# Side-chain substitutions in a nanobody designed against RelE

An aspartate in a loop of the addiction module toxin RelE, from Chloroflexota, marks the site examined here: arginine and tyrosine side chains of the starting nanobody converge on its carboxylate. All structures and binding changes are computed by a model that evaluates predicted interfaces, and none is measured.

Target sequence: MHVIARPTIISYIQQYPETKQQLLAWLTEAEHARWTCPQDITNRYRSADFPTDHHVIFDIKGTKYRLVVRIRYADLSSQGTIFIRWFGPHKEYDLLNVENL

Starting nanobody: QVQLVESGGGLVQAGGSLRLSCAASGRISSNYRMGWFRQAQGKEREFVATIRWGNGRTYYTNSVKGRFTISRDDATNTVYLQMNSLKPEDTAIYYCAASELGKGYYYSSPGGYDYWGQGTQVTVSS

In silico complex, binder last:
Amino acid sequence: MHVIARPTIISYIQQYPETKQQLLAWLTEAEHARWTCPQDITNRYRSADFPTDHHVIFDIKGTKYRLVVRIRYADLSSQGTIFIRWFGPHKEYDLLNVENL
Amino acid sequence: QVQLVESGGGLVQAGGSLRLSCAASGRISSNYRMGWFRQAQGKEREFVATIRWGNGRTYYTNSVKGRFTISRDDATNTVYLQMNSLKPEDTAIYYCAASELGKGYYYSSPGGYDYWGQGTQVTVSS
């Protein structure tokens, strides 16, 4: 997947240093993955949730943090694209309107 | 197969509270998602809340965050919707829904759910 953007992930790591290992591991996995549908994601990230056909919610560092992305799934002509929309503690997630991210 | 039966609907004044129940008959496993949708007169059925049975994780539509709480009771195969600070715009038929995970369905879409209850009317007077 083409991840937009790596600097955004680095900024979140600076804000939440305890997440560095897990967030970088997610980024590496996502950059090397070719996810064509939600099932491809849940095969690796069993706790992932899918609000809409273009959003994904990942757990980072157990259940402590959530990563919200928009996704354009891969197909025959594209490796797919992931847009980083929000990252933070699960308690702050409850204040979000995910569908607008 | 799963059968869903809602209860707890009724008439309540604005600012009041109501608790909906949805009893599931049949097997509910850790691989199920259950939720609530609502349909106001003349509108499409809209997502309210969902819970993953296995881990208890919840999601809400924005208009109900902080006012509504979805919960489950494993012993009775029942899901609840606690509705607080009710508003006239919450007036609708409330439907319980369930589906197995891993079918690639999205939790905010009615198409993401295989099983539906008959609905229970909630009316909030001003």

Numbering is sequential along each chain and follows no antibody scheme. The nanobody's CDR2 surrounds the aspartate, target Asp49, while CDR3 runs along target Phe50 to Asp53. Each variant is compared with its parent, the best design so far.

## 1. Y59R and Y106M

In CDR2, Tyr59 hydrogen-bonds to target Asp49 and lies against Ile57 and Tyr93; in CDR3, Tyr106 contacts target Pro38, Phe50, Thr52 and Asp53. With both replaced, the modelled interface deteriorates sharply. No reliable pose emerges, perhaps because flexible chains replace flat rings poorly, but the two effects cannot be separated.

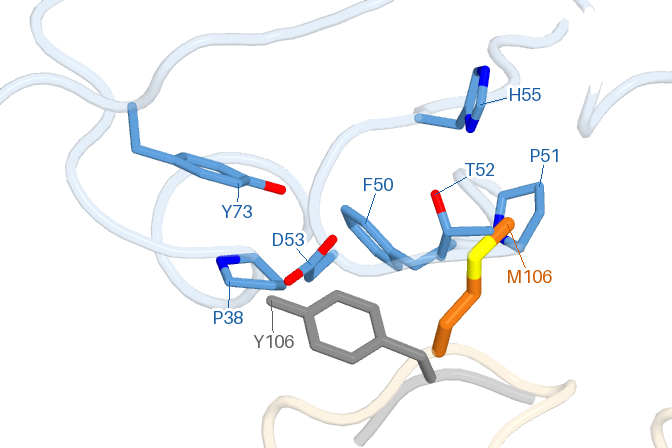
Y106M overlaid on the parent's pose near target Pro38, Phe50, Thr52 and Asp53, with the old side chain gray, the new one orange and target residues blue. Here and below, any dashes link polar atoms that lie close in one sampled model; some don't hold up in repeat predictions, and the text doesn't count them.

## 2. G104A and S108T

Gly104 in CDR3 has no stable target contact, while nearby Ser108 hydrogen-bonds to the backbone of target Pro51. The variant is a much better predicted binder and becomes the parent.

Thr108 keeps the hydrogen bonding and adds packing against target Pro51 and Glu99, and framework Lys65 gains a hydrogen bond to the backbone of target Asp94. Ala104 makes no lasting contact. Threonine's extra methyl group may improve the fit, although alanine could also contribute by stiffening the loop.

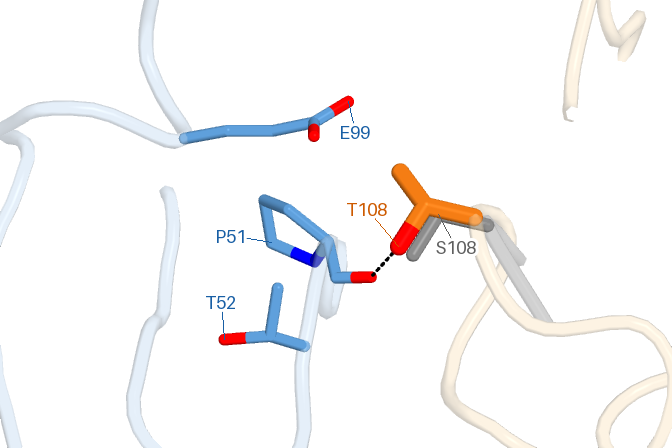
S108T beside target Pro51, Thr52 and Glu99.

## 3. R57G

Arg57 in CDR2 forms salt bridges with target Asp49 and Asp59, hydrogen-bonds to the Ser47 backbone and rests against Arg66 despite their like charges. The predicted effect of glycine is strongly negative. The nanobody can no longer be placed with confidence, plausibly because the link between the aspartates is gone.

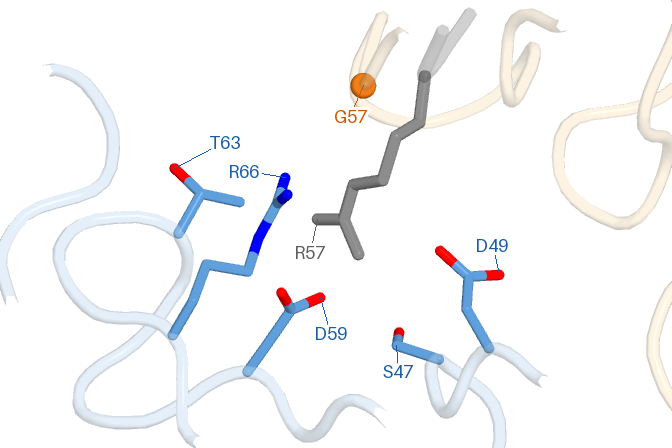
R57G with target Ser47, Asp49, Asp59 and Arg66.

## 4. D114N

Asp114 lies late in CDR3, without a persistent target contact. The modelled interface improves, and D114N is carried forward. Asn114 also lacks a steady partner, and binder Arg57 loses its hydrogen bond to target Ser47, so the contacts do not explain the gain. Removing a negative charge might suit a site with several acidic residues.

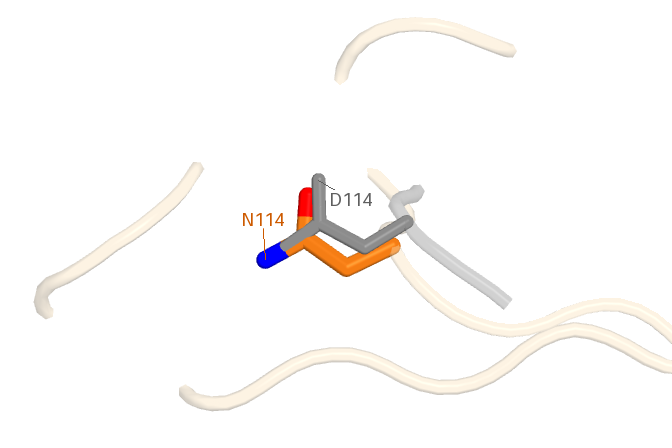
D114N, with no target residue near enough to be drawn.

## 5. R57K and Y59T

Binder Arg57 bridges target Asp49 and Asp59, and binder Tyr59 meets target Asp49, Ile57 and Tyr93. This variant is expected to be a far weaker binder. It has no dependable pose even though lysine preserves the charge, which may reflect loss of the guanidinium group, the aromatic ring or both.

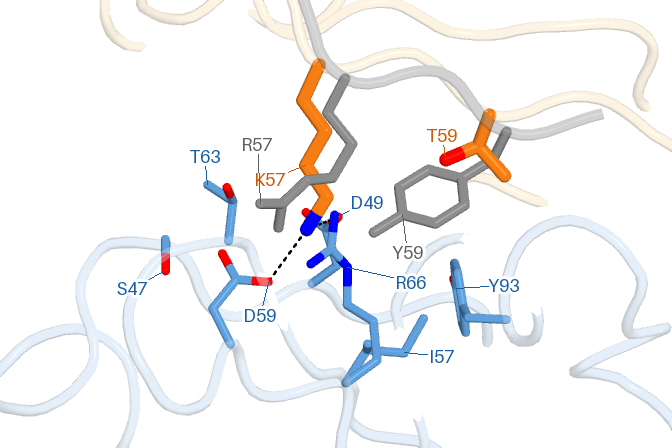
R57K and Y59T among target Asp49, Ile57, Asp59, Arg66 and Tyr93.

## 6. R52K

Arg52 in CDR2 pairs with target Asp49 and hydrogen-bonds to the backbone of Arg46, Ser47 and Ala48. Predicted binding is essentially unchanged with lysine, and the parent stays. Lys52 retains only the salt bridge, suggesting that charge matters more here than the backbone hydrogen bonds.

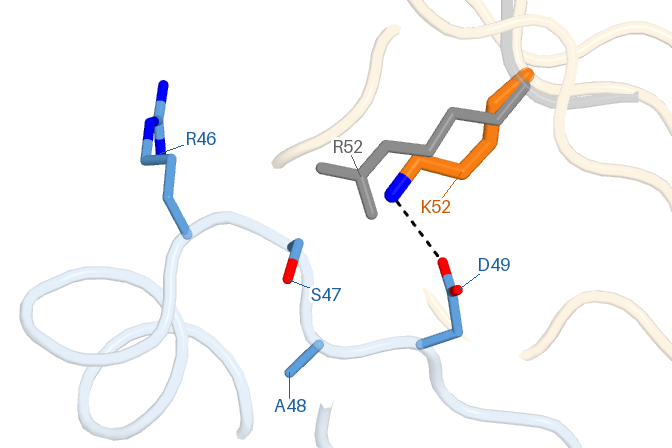
R52K beside target Arg46, Ser47, Ala48 and Asp49.

## 7. Y105R and T108N

In the parent's CDR3, Tyr105 rests on target Pro38, Gln39 and Phe50, while Thr108 engages target Pro51. The result is a much poorer predicted binder, with no well-defined placement. Either substitution could disturb packing, since one trades a ring for a charge and the other removes a branched side chain.

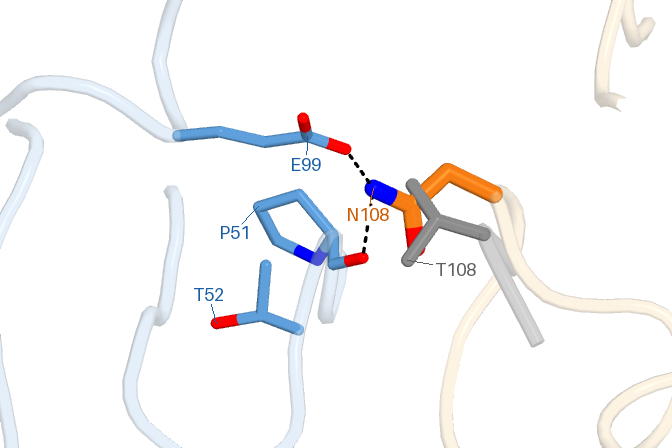
T108N with target Pro51, Thr52 and Glu99.

## 8. I28T and R52N

Ile28 in CDR1 has no regular contact, whereas binder Arg52 engages target Arg46 through Asp49. The modelled interface deteriorates severely, leaving no trustworthy pose. Short, neutral asparagine cannot form the salt bridge that lysine preserves, a likely cause, although this pair does not isolate it.

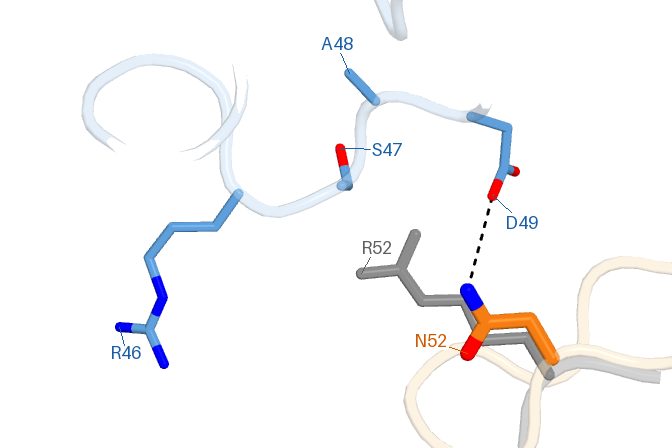
R52N facing target Arg46 through Asp49.

## 9. R57Q and Y107L

Binder Arg57 pairs with target Asp49 and Asp59. Tyr107 in CDR3 covers target Phe50 and Pro51 and shares a backbone hydrogen bond with Phe50. Together the substitutions have a large negative predicted effect, and the binding geometry becomes uncertain. Glutamine's lack of charge could suffice, so leucine's contribution is unknown.

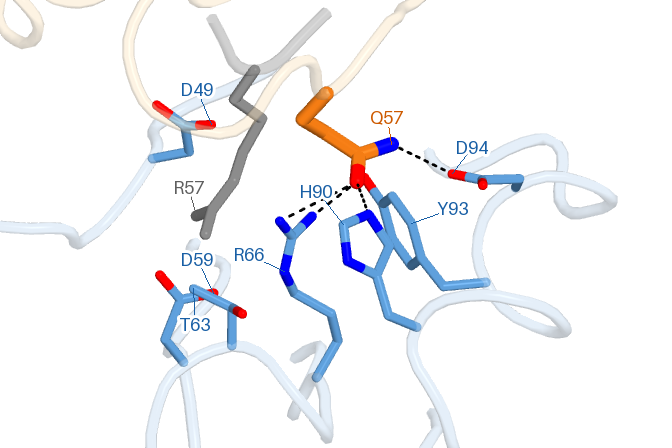
R57Q near target Asp49, Asp59, Thr63 and Arg66.

## 10. Y59V

Binder Tyr59 offers a hydrogen bond to target Asp49 and a ring to target Ile57 and Tyr93. With valine alone, the nanobody is expected to be a much weaker binder and finds no convincing pose. Valine is hydrophobic but probably too short to fill this space, and it has no hydroxyl for the aspartate.

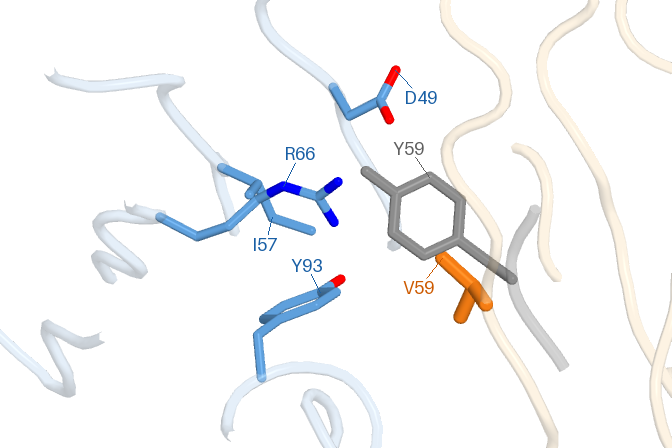
Y59V with target Asp49, Ile57, Arg66 and Tyr93.

## 11. R52H and Y105N

These substitutions replace binder Arg52, a partner of target Asp49, and binder Tyr105, which lies on target Pro38, Gln39 and Phe50. The variant is a far poorer predicted binder, and its contacts cannot be assigned. Mostly neutral histidine probably forfeits the salt bridge, while asparagine offers less packing surface.

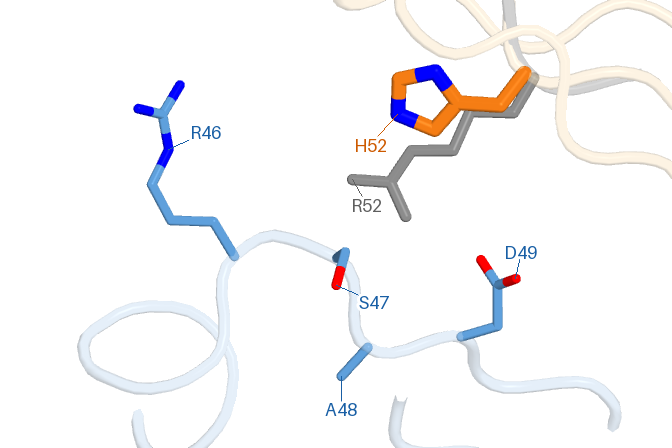
R52H alongside target Arg46, Ser47, Ala48 and Asp49.

## 12. Y105F and Y106H

Binder Tyr105 and Tyr106 both touch target Pro38 and Phe50, and the latter extends to target Thr52 and Asp53. The predicted effect is strongly negative, with no settled pose. Aromatic character alone appears insufficient, though either the missing hydroxyl at 105 or the smaller, more polar ring at 106 could be responsible.

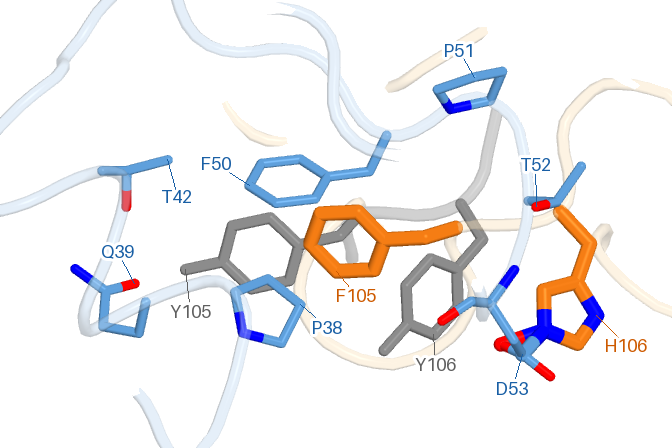
Y105F and Y106H near target Pro38, Gln39, Phe50, Thr52 and Asp53.

## 13. I28T and A104G

Neither Ile28 in CDR1 nor Ala104 in CDR3 touches the target consistently, and A104G restores the starting residue. The variant is expected to be a stronger binder and becomes the parent.

The new residues also lack stable contacts, leaving the gain unexplained. The result does suggest that Ala104 is dispensable, which points toward S108T for the gain in variant 2 and, since Thr28 is tolerated, toward R52N for the loss in variant 8.

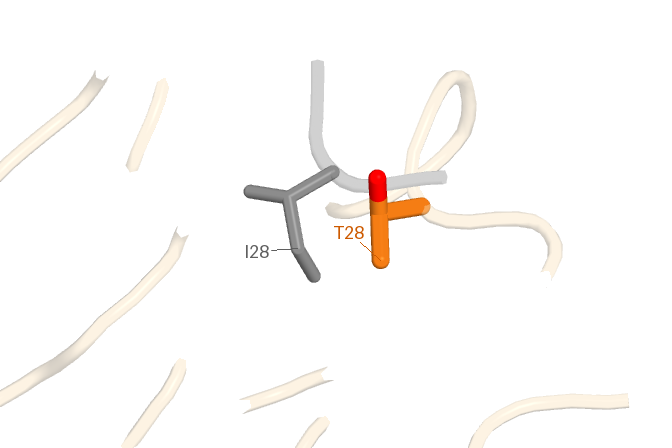
I28T, with no target residue within drawing distance.

## 14. R57L

Binder Arg57 lies against target Arg66 while pairing with target Asp49 and Asp59. With leucine, the modelled interface deteriorates greatly and no reliable arrangement remains. A nonpolar chain cannot form salt bridges, and the other variants at this position are also consistent with a need for arginine's long, forked, charged side chain.

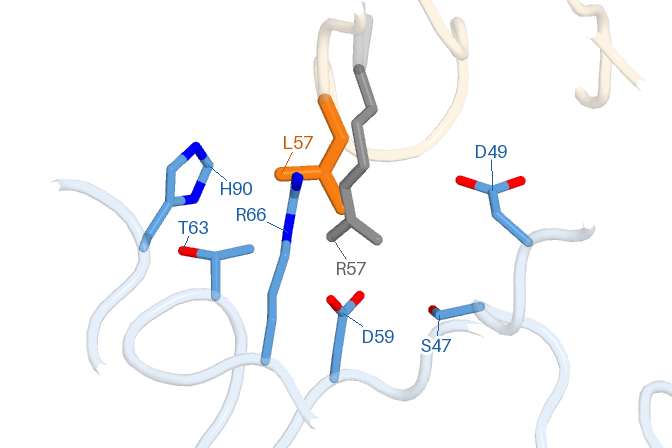
R57L amid target Ser47, Asp49, Asp59 and Arg66.

## 15. Y106W and Y107R

Binder Tyr106 and Tyr107 together cover target Pro38 and Phe50 through Asp53. Replacing them gives a much poorer predicted binder whose placement is unresolved. Tryptophan may be too bulky, or arginine may fit poorly on the nonpolar surface of target Phe50 and Pro51.

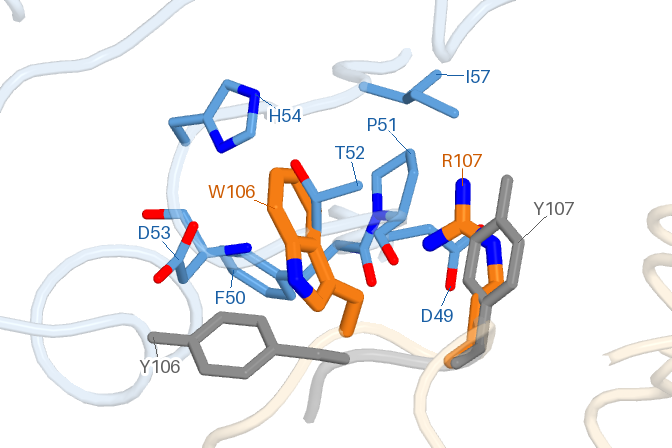
Y106W and Y107R overlaid on the parent's pose, beside target Phe50, Pro51, Thr52 and Asp53.

## 16. Y107I

Binder Tyr107 sits on target Phe50 and Pro51, with a main-chain hydrogen bond to Phe50. The predicted effect is negative, and the parent is retained. Ile107 preserves those contacts and also touches target Asp49, but binder Thr108 loses its packing against target Pro51. Branching close to the backbone may shift this part of CDR3.

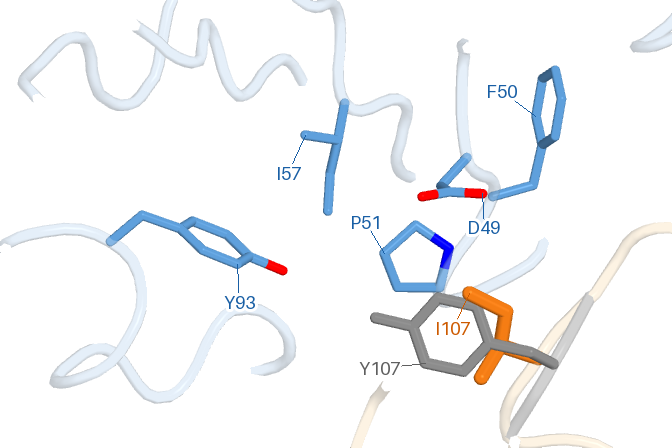
Y107I with target Asp49, Phe50 and Pro51.

## 17. Y105N

Binder Tyr105 spans target Pro38, Gln39 and Phe50. The asparagine variant is expected to be a weaker binder and is not kept. Asn105 reaches only target Pro38, so reduced packing is the likely cause. The loss is milder than in variant 11, suggesting that R52H adds to the damage there.

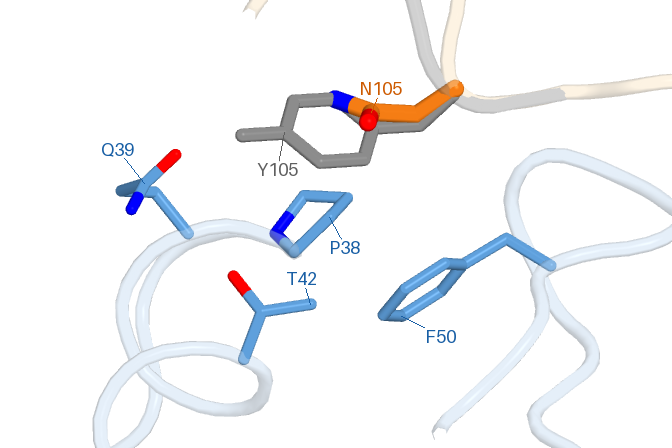
Y105N near target Pro38, Gln39, Thr42 and Phe50.

## The best design and what the target favors

Variant 13 is the best overall and a far better predicted binder than the start, from which it differs by I28T, S108T and D114N. Its interface is confidently modelled and includes a further salt bridge, from Arg33 in CDR1 to target Asp49.

Final sequence: QVQLVESGGGLVQAGGSLRLSCAASGRTSSNYRMGWFRQAQGKEREFVATIRWGNGRTYYTNSVKGRFTISRDDATNTVYLQMNSLKPEDTAIYYCAASELGKGYYYTSPGGYNYWGQGTQVTVSS

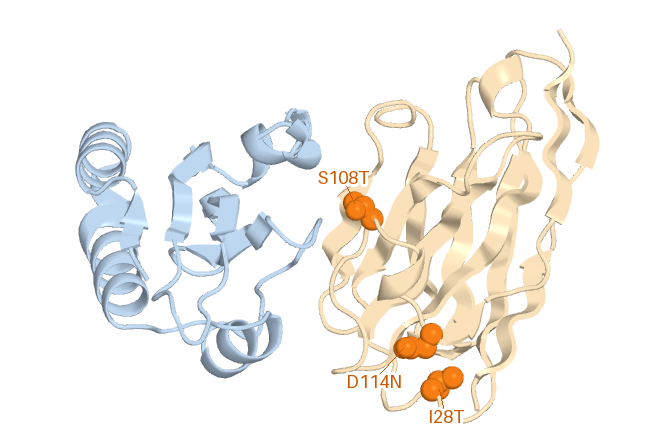
The whole final complex, with the target pale blue, the nanobody pale orange and side chains that differ from the start as orange spheres.

The predictions favor positive charge around target Asp49. Binder position 52 accepts arginine or lysine, whereas position 57 fares best with arginine, which also reaches target Asp59. At binder position 59, tyrosine combines a hydrogen bond to the central aspartate with packing against target Ile57 and Tyr93.

Along target Pro38, Phe50 and Pro51, the predictions favor tyrosines at binder positions 105 to 107, followed by threonine at 108, with CDR3 hydrogen-bonded to the target backbone. Neutral Asn114, and possibly Thr28, help without steady contact. The changes to avoid, by these predictions, are removing the charge at 52 or 57 and replacing the interface tyrosines with smaller side chains, although position 106 and the neutral residues at 52 are tested only alongside other substitutions.